Client: The target is a DUF4254 domain-containing protein from Streptomyces.

Target sequence: MPFPRSPELLEPLNRLHANNSRQWDAEDRVRRAGDGQIPAIKREIDELNCRRHELIEQVDRIFDAVWGADQDVPPLTESIGSALDRLSVETLRIMHTEQLVEDDAGAVERVAILRRQRDDLVWSIAVACEDLASGRRRTPRPERMKLYGKPGR

Starting binder: MPSFRYILAAVKGLFDNPSAKKEAIKILKKVMKYKGASDEEIEEALEEVFGDDEDFDEYLEVLLEDDD

Consultant: All structures and outcomes here are computed predictions, not measurements, and real binding may differ.

Client: What does D16N/E23Y do, in the binder's loop after helix 1 and in helix 2?

Consultant: The modelled interface deteriorates, so the starting design remains the incumbent. N16 keeps the hydrogen bond to target H17, but Y23 merely rests against target R118, where E23 forms a salt bridge. Losing that charge pair may be the cost.

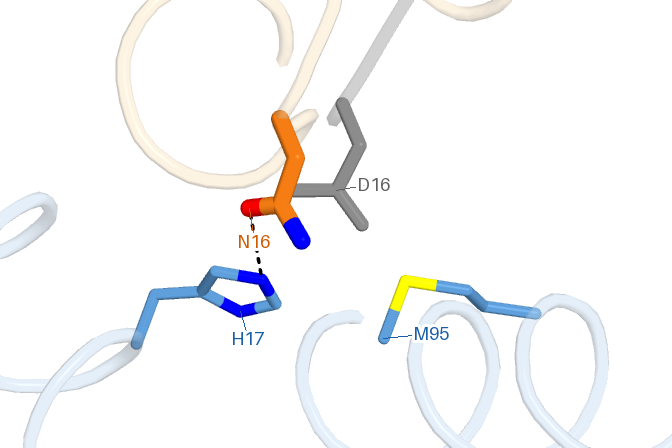
D16N near target H17 and M95, with the old side chain gray, the new one orange and target residues blue. Each close-up shows one of several predicted models, with close polar atoms joined by dashes; some don't hold up in repeat predictions, and the text doesn't count them.

Client: And G13S/F15Q, in helix 1 and the following loop?

Consultant: This mutant scores above the start and becomes the incumbent. Where glycine only grazes the target, S13 lies against its L13 and hydrogen-bonds to its N14. Q15 trades phenylalanine's packing on target L87, T91 and R118 for a hydrogen bond to T91. Polar partners seem to suit this patch, even though binder E23 loses its salt bridge.

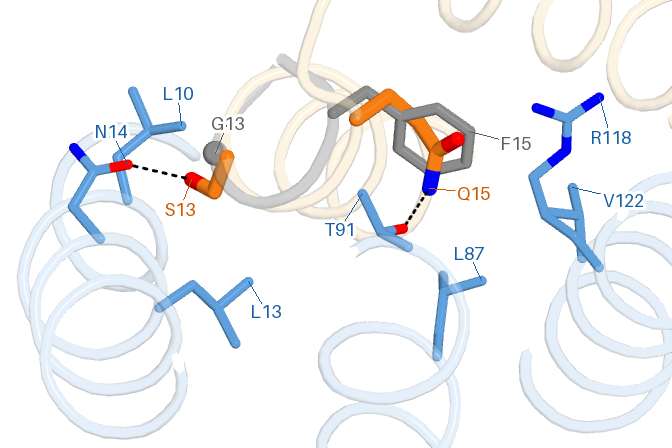
G13S/F15Q with target L13, N14, L87, T91 and R118.

Client: What about S3P/R5N, near the binder's N-terminus?

Consultant: It is predicted to strengthen binding, and both edits are carried forward. P3 gives up serine's hydrogen bond to target E130, keeps C129 and adds W67 and A133, plausibly because its nonpolar ring fits that surface. Position 5 only brushes target S6, before and after.

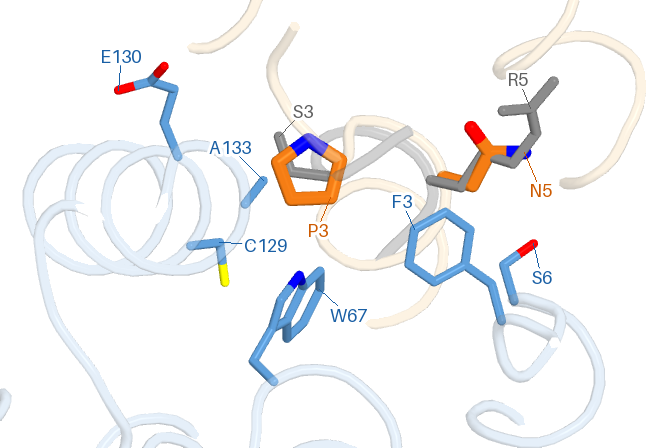
S3P/R5N with target S6, W67, C129, E130 and A133.

Client: How does P18V/I27A, both in helix 2, fare?

Consultant: It scores far below the incumbent. Position 18 has no lasting target contact either way. I27 lies across target D119, V122 and W123, while alanine reaches only D119, so lost hydrophobic packing is the likely cause.

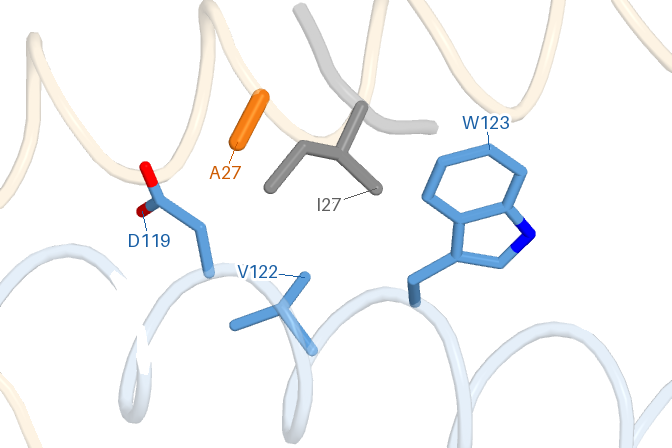
I27A with target D119, V122 and W123.

Client: Suppose S13G/Q15F restores the original residues there?

Consultant: The modelled interface deteriorates sharply. The side-chain hydrogen bonds to target N14 and T91 disappear. F15 packs against target L87, T91, R118 and V122, and binder E23 regains its salt bridge, but these apparently cannot compensate.

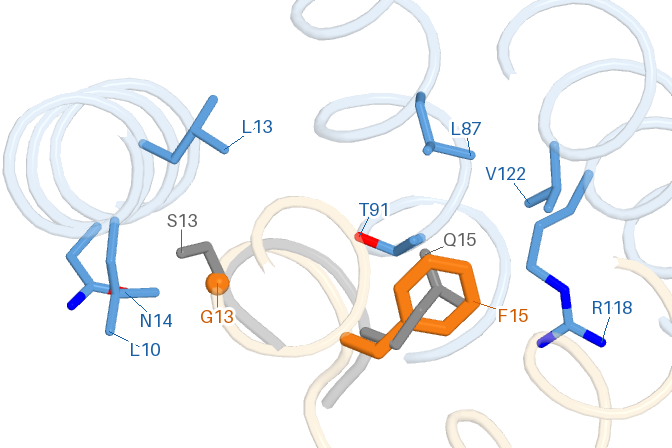
S13G/Q15F with target N14, L87, T91, R118 and V122.

Client: What comes of V11I/P18V, in helices 1 and 2?

Consultant: The modelled interface is essentially unchanged, and the incumbent stays. Neither position holds a contact with the target, before or after. That P18V is tolerated here also points to I27A as the earlier problem.

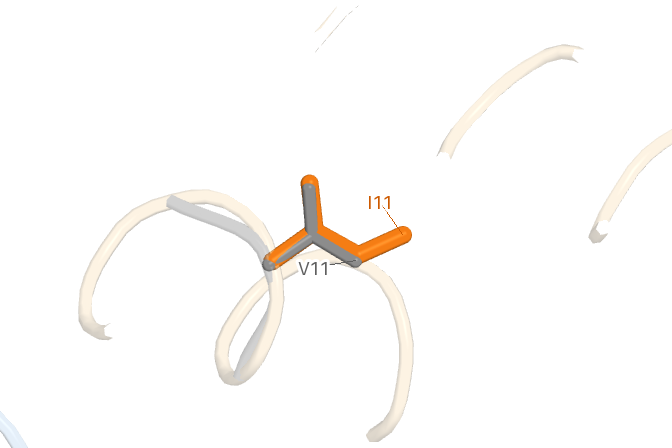
V11I, with no target residue near enough to draw.

Client: And I27H/E48V, in helices 2 and 3?

Consultant: Predicted binding weakens greatly. H27 hydrogen-bonds to the backbone of target D119 and keeps V122, but loses W123, as alanine does. V48 swaps glutamate's hydrogen bond to target S6 for contact with target F3. Either loss could matter.

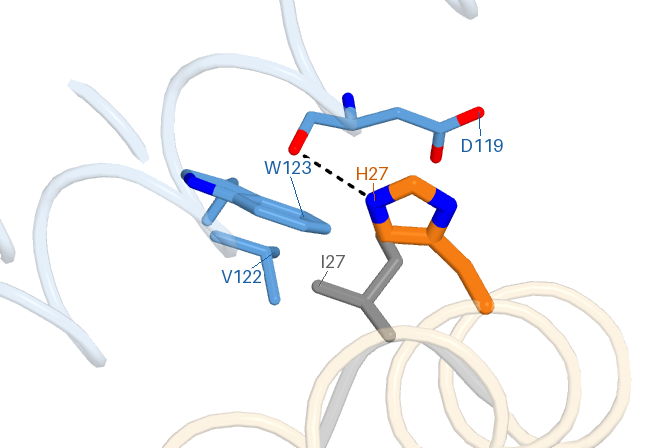
I27H with target D119, V122 and W123.

Client: What happens with V11I/K35Y, in helices 1 and 2?

Consultant: The modelled interface improves, making this the incumbent. I11 still has no stable target contact. Y35 lies against target E130 as lysine does, but without putting a positive charge near target R136, which may relieve repulsion. Binder Q15 also gains a hydrogen bond to target R118. Since V11I was part of a neutral pair, K35Y is the likelier contributor.

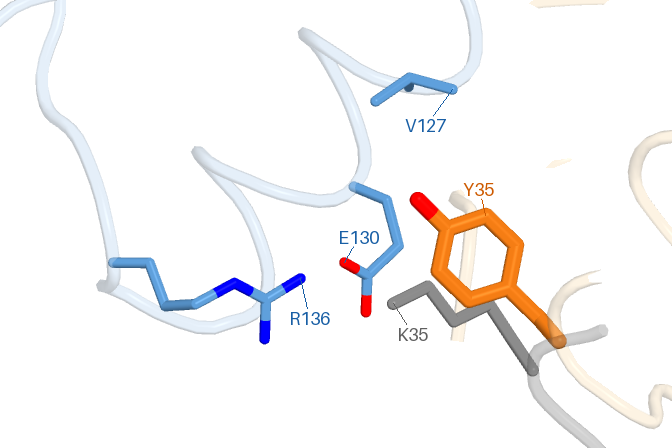
K35Y with target V127, E130 and R136.

Client: How about L14W/V49S, in helices 1 and 3?

Consultant: It scores far below the incumbent, and the binder cannot be placed reliably. In the incumbent, L14 nestles against target H17, L84 and L87, while V49 hardly reaches target S6. Tryptophan may fit leucine's site poorly, but there are no dependable contacts to check.

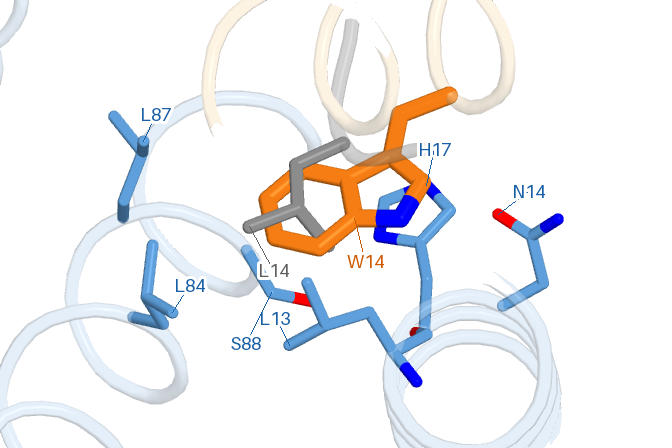
L14W with target H17, L84, L87 and S88.

Client: And L14S/I27Y, in helices 1 and 2?

Consultant: This is predicted to weaken binding substantially. S14 makes backbone hydrogen bonds to target H17 and T91 but loses leucine's packing. Y27 keeps target D119 and W123 but loses V122. Both edits give up nonpolar contacts, so the blame cannot be divided.

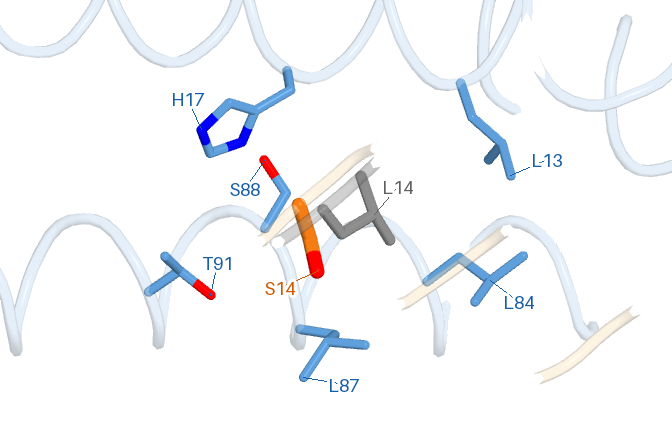
L14S with target H17, L84, L87 and T91.

Client: What of P2I/Y6K, in the N-terminal loop and helix 1?

Consultant: The modelled interface deteriorates markedly. I2 stays against target E130 and adds a backbone hydrogen bond to it. Y6 covers target F3, S6, L9, F63 and W67 and hydrogen-bonds to the P4 backbone, whereas lysine reaches only P4 and S6. A flexible, charged chain is probably a poor substitute for a ring in this aromatic cluster.

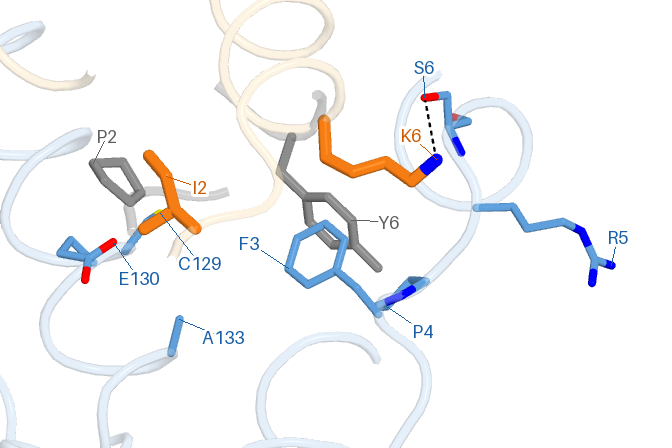
P2I/Y6K with target F3, P4, S6 and E130.

Client: Then Y6S/K30L, in helices 1 and 2?

Consultant: The mutant falls far below the incumbent, with no trustworthy predicted placement. Serine is presumably too small to fill tyrosine's site, though the edit to K30, which rests on target W123, may contribute.

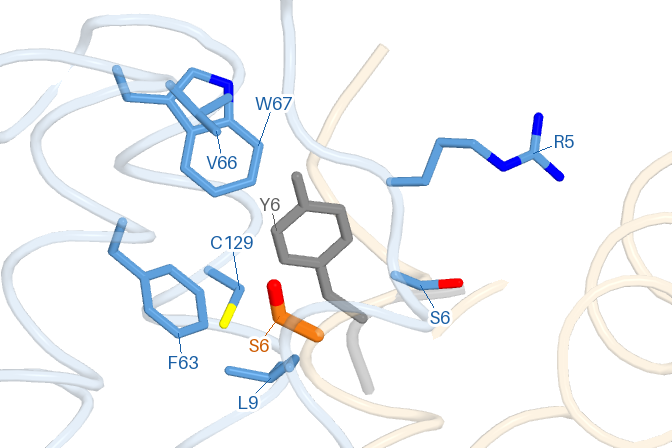
Y6S laid onto the incumbent's pose, with target L9, F63, V66 and W67.

Client: What does L14V/D16A do, in helix 1 and the following loop?

Consultant: Predicted binding weakens considerably. The shorter V14 keeps target H17 and L87 and picks up S88, but misses L84. A16 loses aspartate's hydrogen bond to target H17 and only skims M95. Binder P3 and Y6 also lose target W67, so the effect may extend beyond the edited sites.

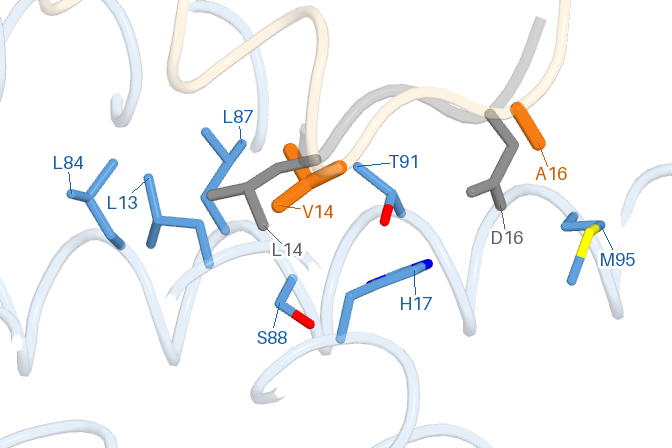
L14V/D16A with target H17, L84, L87, S88 and M95.

Client: And L14Q/V49H, in helices 1 and 3?

Consultant: It scores well below the incumbent. Q14 hydrogen-bonds to the backbone of target L84 and touches H17 and S88, but no longer packs against L84 or L87. H49, like valine, scarcely meets target S6. A polar amide seems a poor exchange for leucine here.

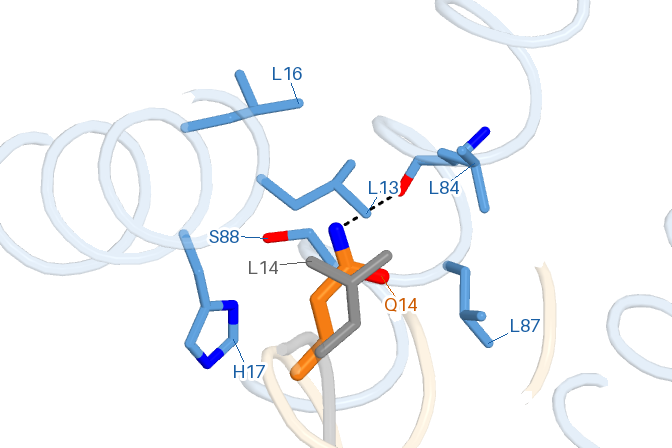
L14Q with target H17, L84, L87 and S88.

Client: How does P3N/Q15S, in the loops flanking helix 1, turn out?

Consultant: The modelled interface deteriorates a great deal. N3 leaves target W67 and C129 for F3. S15, probably too short, loses glutamine's hydrogen bonds to target T91 and R118. Either edit could be responsible.

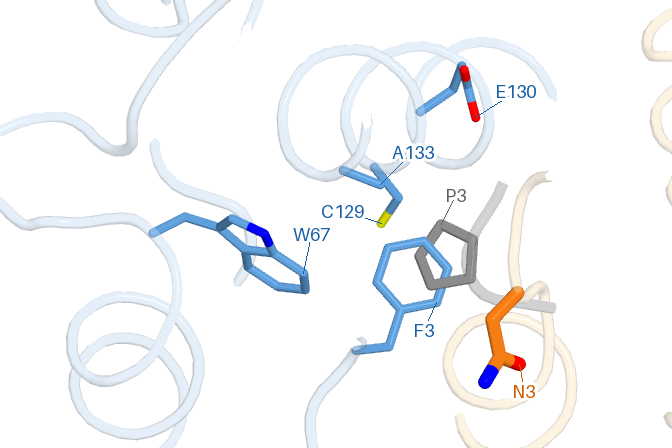
P3N with target F3, W67 and C129.

Client: And P2R/L14W, in the N-terminal loop and helix 1?

Consultant: It is predicted to weaken binding severely. R2 turns proline's contact with target E130 into a salt bridge, and W14 touches target L13, H17, L84, L87 and S88, so the new contacts do not explain the result. Binder Q15 loses its hydrogen bond to target T91, hinting that the bulky ring displaces its neighbor.

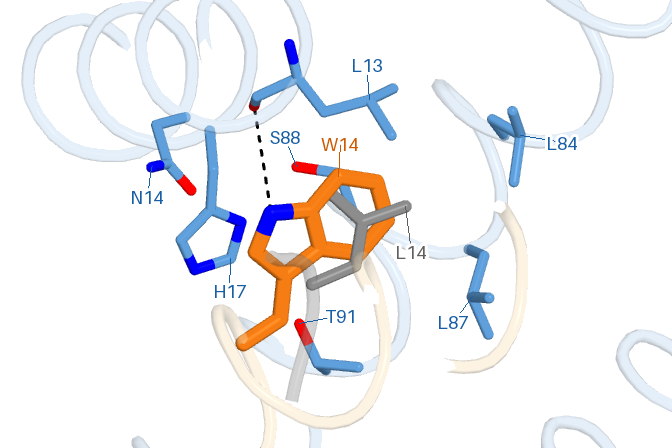
L14W with target L13, H17, L84, L87, S88 and T91.

Client: Which design is best overall?

Consultant: The one carrying G13S/F15Q, S3P/R5N and V11I/K35Y. It scores far above the start, and its interface is predicted with confidence.

Final binder: MPPFNYILAAIKSLQDNPSAKKEAIKILKKVMKYYGASDEEIEEALEEVFGDDEDFDEYLEVLLEDDD

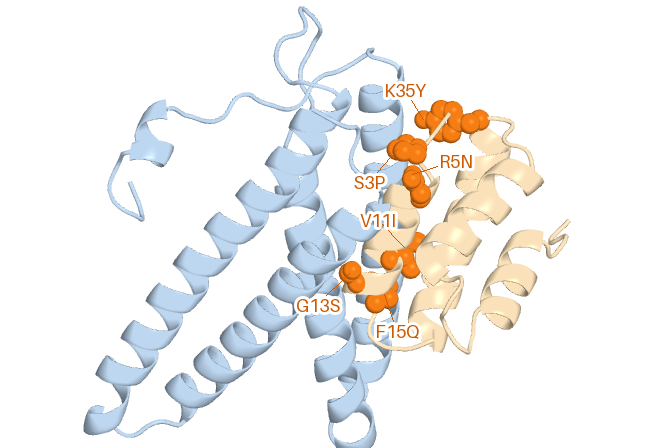
The final complex, with the target pale blue, the binder pale orange and side chains that differ from the start as orange spheres.

Client: What does this target want from a binder?

Consultant: The predictions favor a hydrophobic core of contacts: binder Y6 against target F3, L9, F63 and W67, L14 against H17, L84 and L87, and I27 against V122 and W123. Around it, they favor proline at binder position 3 beside target W67 and C129, and uncharged tyrosine at 35 near E130 and R136. Hydrogen bonds complete the interface, from binder S13 to target N14, Q15 to T91 and R118, D16 to H17, and E48 to S6. Positions 11 and 18 appear tolerant.

The edits all come in pairs, so these preferences are inferences. They argue against small or charged residues at 6, smaller, polar or much bulkier ones at 14, replacements at 27 that lose target V122 or W123, and giving up the hydrogen bonds at 13 and 15 for hydrophobic bulk.